The target is a bacterial arsenate reductase.

Target sequence: MSATPKVKIYHNPECGTSRNTLALIRNANIEPEIIEYLVNPPSKSELIQLIADAGLTVREAIRKNVDAYHDLELERDDWMDEQLLDFMLQHPILINRPFVVTELGTRLSRPSLK

Starting minibinder: SSEILEFIEKFRIKIENNPEYIVELFEEFLEEIEAYVEENGGISEEEYRLIVIFFIFIFIDYGDDDDELYDEIFELAIDFFKRIQDS

Predicted structure:
């Protein structure tokens, strides 16, 4: 019998939303598995699964307000998903955050309602 | 528990339709849970887990570092966790 839910957070400690999400989890007496994806990025298959489980397109999972997004011209609409995934893995700052994985589902912080 | 899931679903629908009232709606949700806990003499580990995961999802879906409403929701959630953990 599990006393607490398993929670995994793809965490950026320099991001306020990511820090506050982690604090909420810990205040609920849950010690999450913490993945600092900027240092230990997910595999390509793991990233694909996170995005799919969150109910998102690849493009919806890309962080846009960073230099890498503009420098790589990712706003162009002719990039294939495979290419976008490769860019995200080569430049992990492009992975939006936090992803939170629970037994009841996976979520990514979003600025707009879904 | 089906009752906890019913409270969660009711709140989810209300906030989807009225996101500007999230603090008031969250307070109402917490009051319903606390009444349930009082009536039933506590809350099961499974029920607690459902509530915690739901708070995490609310935080992710509606959270913004620059939003004063975000800070209010955070404080309400923390106070609720402390009350439940003490009982």

All structures and binding effects described here are computer predictions, not laboratory measurements.

## Variant 1

What do I53M and F59H do to the starting binder?

Result: The modelled interaction gets weaker. M53 trades target E103 for P5, while H59 keeps phenylalanine's contacts and hydrogen-bonds to target T21. That bond may not repay the cost of burying a polar ring.

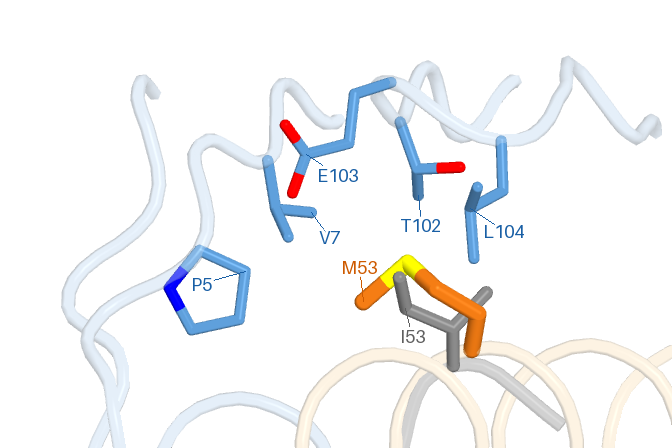
I53M near target P5, T102 and L104, with the old side chain gray, the new orange and target residues blue. Each close-up shows one of several predicted models, with close polar atoms joined by dashes; the description keeps to bonds found in a majority of the models.

## Variant 2

How does the starting binder take L50F, D61P and A77G?

Result: It becomes a far poorer predicted binder, with no reliable placement on the target. Proline cannot make D61's salt bridge to target R107, and both proline and glycine may unsettle the binder's helices.

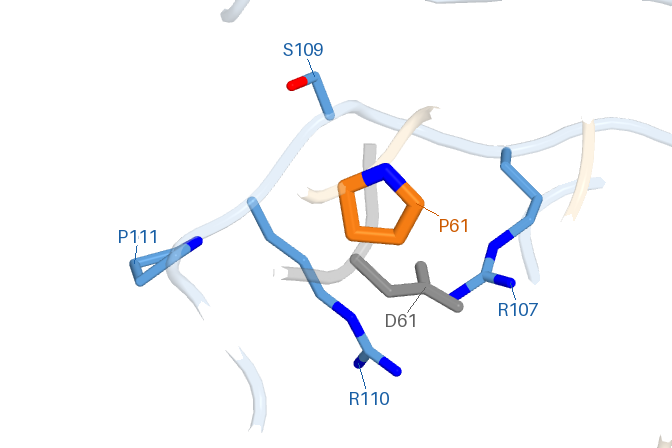
D61P near target R107 and S109.

## Variant 3

What happens with I53V, F55Y and D65N?

Result: Computed binding drops sharply. Y55 rests on target L24, but V53 loses target E103, and N65 gives up aspartate's hydrogen bonds to target T17. The binder shifts, and its F81 leaves target L24 and N27.

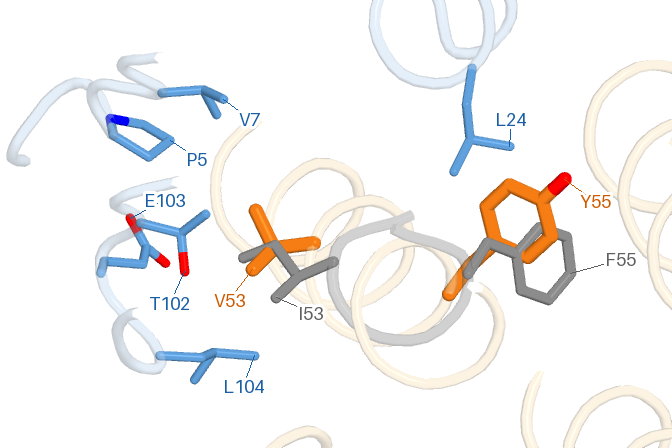
I53V and F55Y near target L24, T102 and L104.

## Variant 4

And R49K with A77T?

Result: The pair is predicted to destabilize the complex. K49 touches target A3 and P5 but lacks arginine's salt bridge to E103. Threonine, awkward in helices, may disturb the helix around position 77: binder F81 and Q85 both lose contact with target N27.

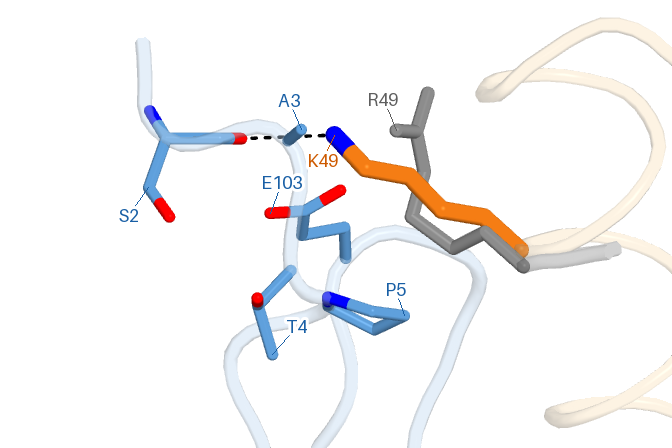
R49K near target A3, P5 and E103.

## Variant 5

What follows from F55M, I56V and D64Y?

Result: This variant is predicted to bind better and becomes the best design so far. Where D64 had no lasting contact, tyrosine reaches target T17 and S109 and hydrogen-bonds to T21. V56 keeps target I25 and adds L24, which M55 only grazes. The added coverage may explain the gain, though no substitution is tested alone.

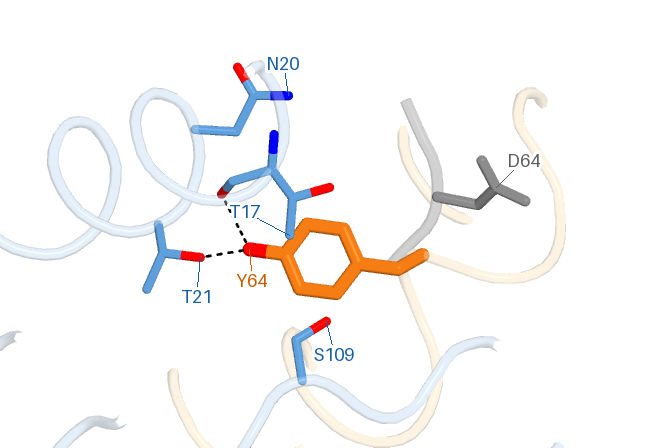
D64Y near target T17, T21 and S109.

## Variant 6

Building on variant 5, what do E45S, F57Y and Q85H do?

Result: The modelled interaction gets much weaker. Y57 adds hydrogen bonds to target T102 and the G105 backbone, H85 loses glutamine's bond to the target N27 backbone, and position 45 stays out of contact. Burying the new hydroxyl may cost more than its bonds return.

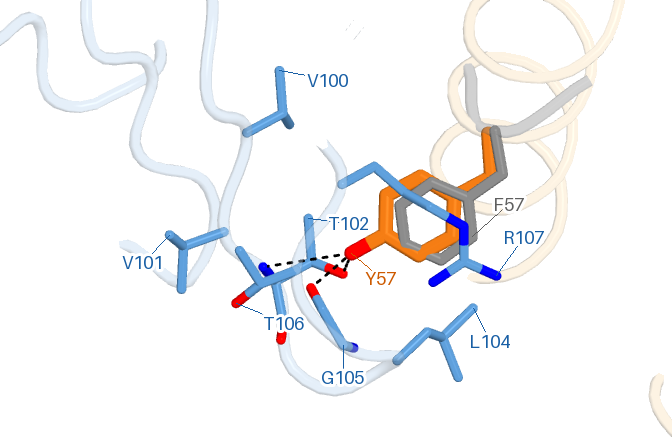
F57Y near target T102, L104, G105 and R107.

## Variant 7

How does variant 5 respond to R49Y and F81V?

Result: Computed binding goes up, making this the best design so far. Y49 exchanges the salt bridge to target E103 for contact with T4, P5 and I30, a largely nonpolar patch suited to a ring. V81 keeps only target A28, but binder A77 now meets L24, perhaps because the smaller valine lets the helix settle closer.

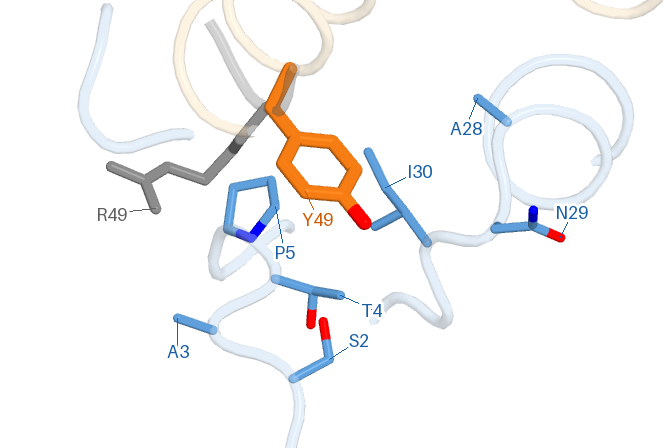
R49Y near target T4, P5 and I30.

## Variant 8

What do F57E and Q85L do to variant 7?

Result: They are predicted to destabilize the complex greatly. E57 forms a salt bridge with target R107 but abandons T102, L104 and G105, which the ring covered. L85 cannot hydrogen-bond to the target N27 backbone, and binder R12 ends up near the like-charged R107.

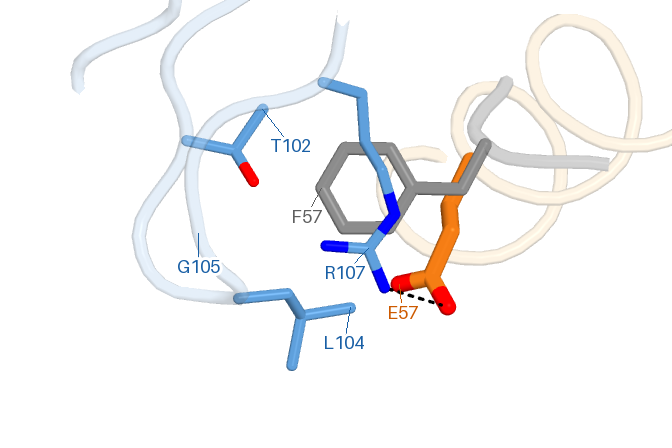
F57E near target T102, L104 and R107.

## Variant 9

What if F57E is paired with Y70D instead?

Result: Again, computed binding falls steeply. E57 makes the same trade, and the short D70 loses tyrosine's hydrogen bonds to target N20 and the G16 backbone. Both glutamate variants suggest that a salt bridge cannot replace the ring at 57, though each carries another loss.

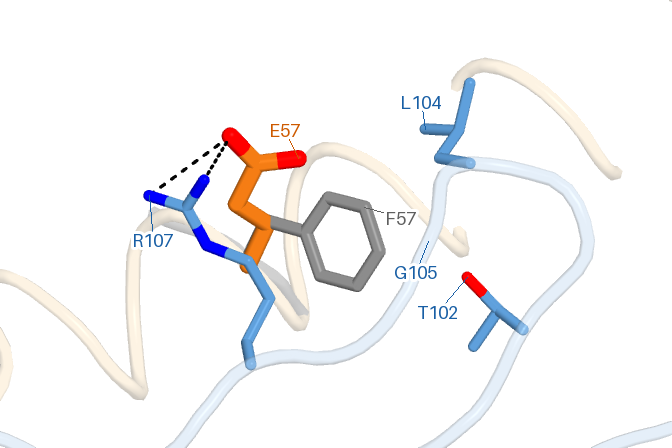
F57E near target L104, G105 and R107.

## Variant 10

How does variant 7 fare with Y49A and D65Q?

Result: It is predicted to bind far worse. A49 retains target P5 but cannot reach T4 or I30. Position 65 has no stable contact before or after, so the missing ring is the likelier cause.

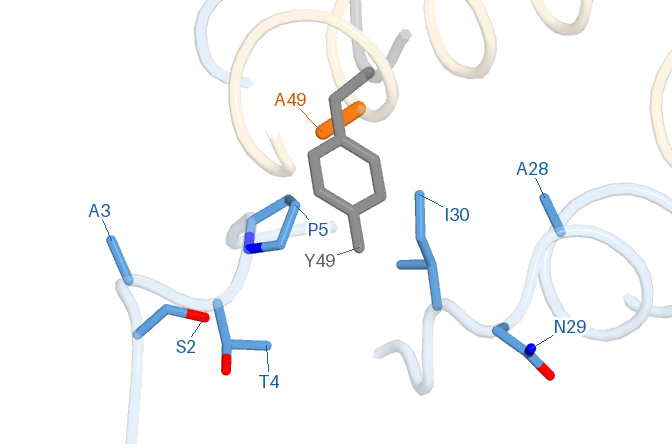
Y49A near target T4, P5 and I30.

## Variant 11

What about L50Y and G63I?

Result: This is a poorer predicted binder than variant 7. Y50 meets target L104 more fully than leucine does, while I63 loses glycine's faint touch on target T17 and S109. Binder I53, F74 and A77 also lose contacts, perhaps because the added bulk changes the fit.

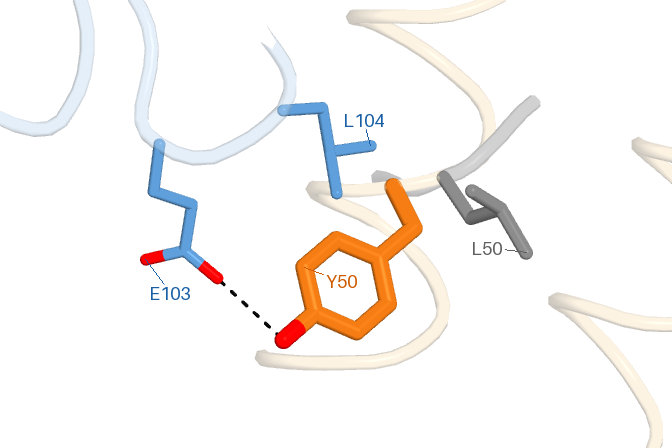
L50Y near target E103 and L104.

## Variant 12

What comes of Y49F, V52S and A77V?

Result: The modelled interaction weakens greatly. F49 keeps target I30 but moves from T4 and P5 to V7 and E103. Small, polar S52 only brushes target A28, where valine sat snugly. V77 stays on target L24, but neighbouring I78 loses it. Any of these could contribute.

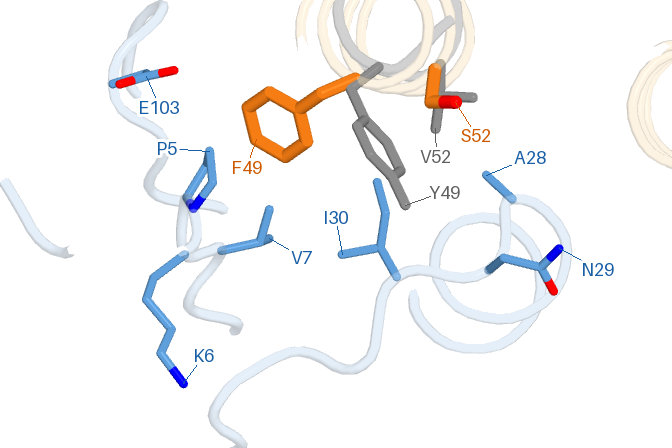
Y49F and V52S near target V7, A28 and I30.

## Variant 13

What is the effect of V52I with V56A?

Result: Computed binding goes down a long way. I52 adds target I30, but A56 loses target I25 and scarcely reaches L24. Binder F59 and I60 also leave target T21, suggesting that alanine underfills the centre of the interface.

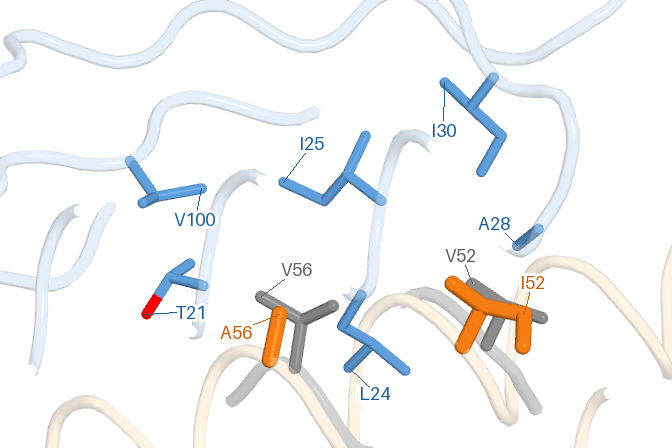
V52I and V56A near target L24, I25, A28 and I30.

## Variant 14

What do F57M and G63P change?

Result: The variant is predicted to bind worse. M57 preserves the ring's contacts with target L104, G105 and R107 but misses T102. P63 trades light contact with target T17 and S109 for L113, and may constrain the binder's loop.

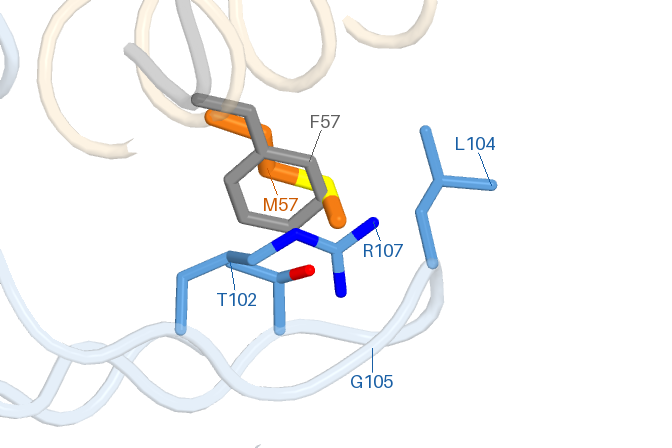
F57M near target T102, L104 and R107.

## Variant 15

Next, what happens with L50M, D65Y and F74G?

Result: The set is predicted to destabilize the complex severely. M50 and Y65 gain contact with target L104 and S112, respectively, but G74 loses target N20 and binder I78 leaves L24. Replacing a large ring with glycine probably loosens that binder helix.

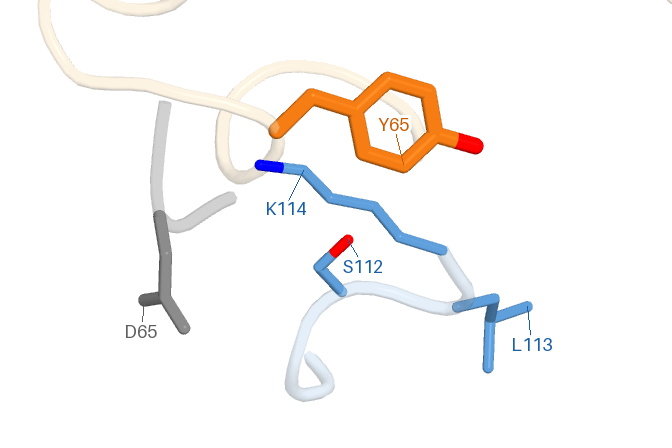
D65Y near target S112 and L113, with the old binder superimposed on the new pose.

## Variant 16

How do F57R, F59M and D61G play out?

Result: They make a much poorer predicted binder. R57 keeps only target R107, setting positive against positive, just as G61 removes the salt bridge to that residue. M59 holds target T21 and L24 but loses N20. Repulsion and lost packing probably combine.

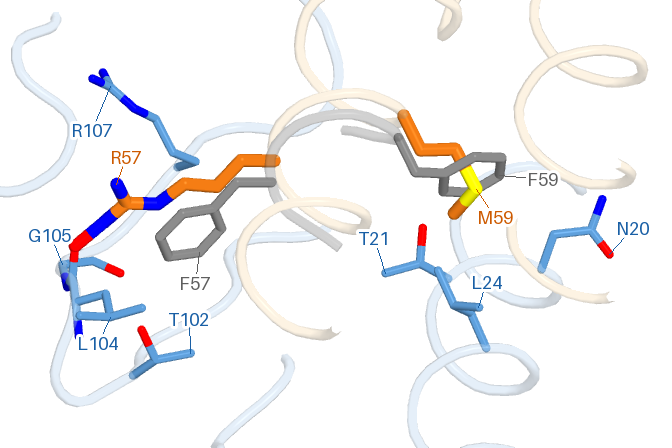
F57R and F59M near target N20, L24 and R107.

## Variant 17

What happens with F57L and V81N?

Result: The modelled interaction gets far weaker. L57 keeps target L104 and R107 but not T102 or G105, and polar N81 loses target A28. The binder shifts, breaking its Y48 hydrogen bond to the A28 backbone and pulling Y49 off target T4 and I30.

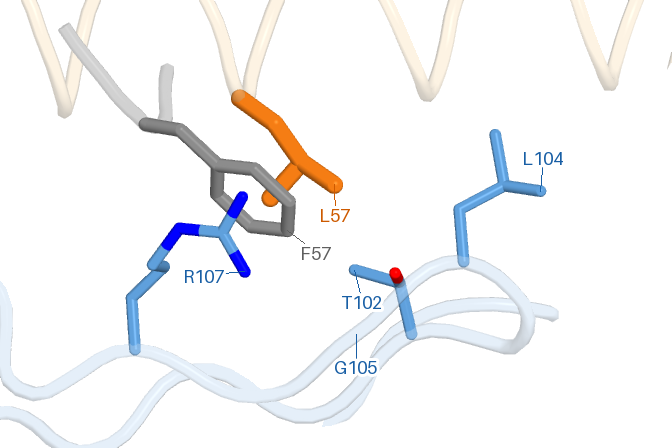
F57L near target T102, L104 and R107.

## The best design

Variant 7 is the best overall, carrying R49Y, F55M, I56V, D64Y and F81V, and is predicted to bind far better than the start.

Final sequence: SSEILEFIEKFRIKIENNPEYIVELFEEFLEEIEAYVEENGGISEEEYYLIVIFMVFIFIDYGYDDDELYDEIFELAIDFVKRIQDS

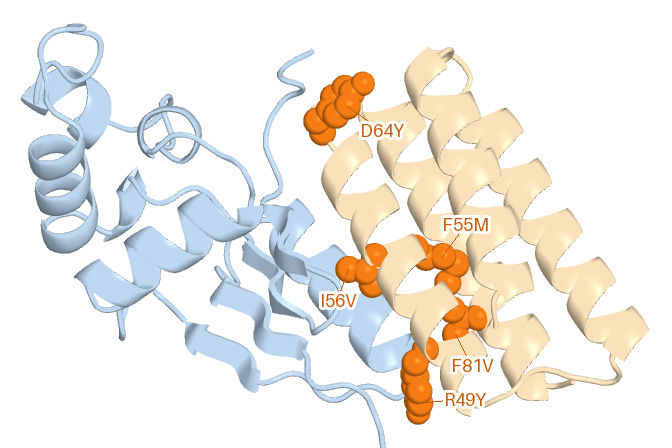
The final complex, with the target pale blue, the binder pale orange and substituted side chains as orange spheres.

## What this target wants

The predictions favor a largely nonpolar face along the binder's third helix. Y49 covers target T4, P5 and I30. Medium, branched side chains at 52, 53, 56 and 60 fit against target A28, L104, I25 and V100, respectively. F57 spans target T102, L104, G105 and R107, and F59 covers N20, T21 and L24. On the fourth helix, F74, A77, I78 and V81 extend the packing from target N20 to A28.

Polar contacts border this face: binder D61 pairs with target R107, Y48 and Q85 hydrogen-bond to the target backbone, and Y70 bonds to target G16 and N20. Tyrosine is also favored at loop position 64, though its role is uncertain, since it rests on target S112 in the final model.

The predictions argue against replacing F57, shrinking 49, 56 or 74 to alanine or glycine, putting polar residues at 52 or 81, and removing the negative charge facing target R107. Every variant combines substitutions, so these preferences are inferences, but extra hydrogen bonds or salt bridges repeatedly accompany weaker computed binding when the nonpolar face is altered to make them.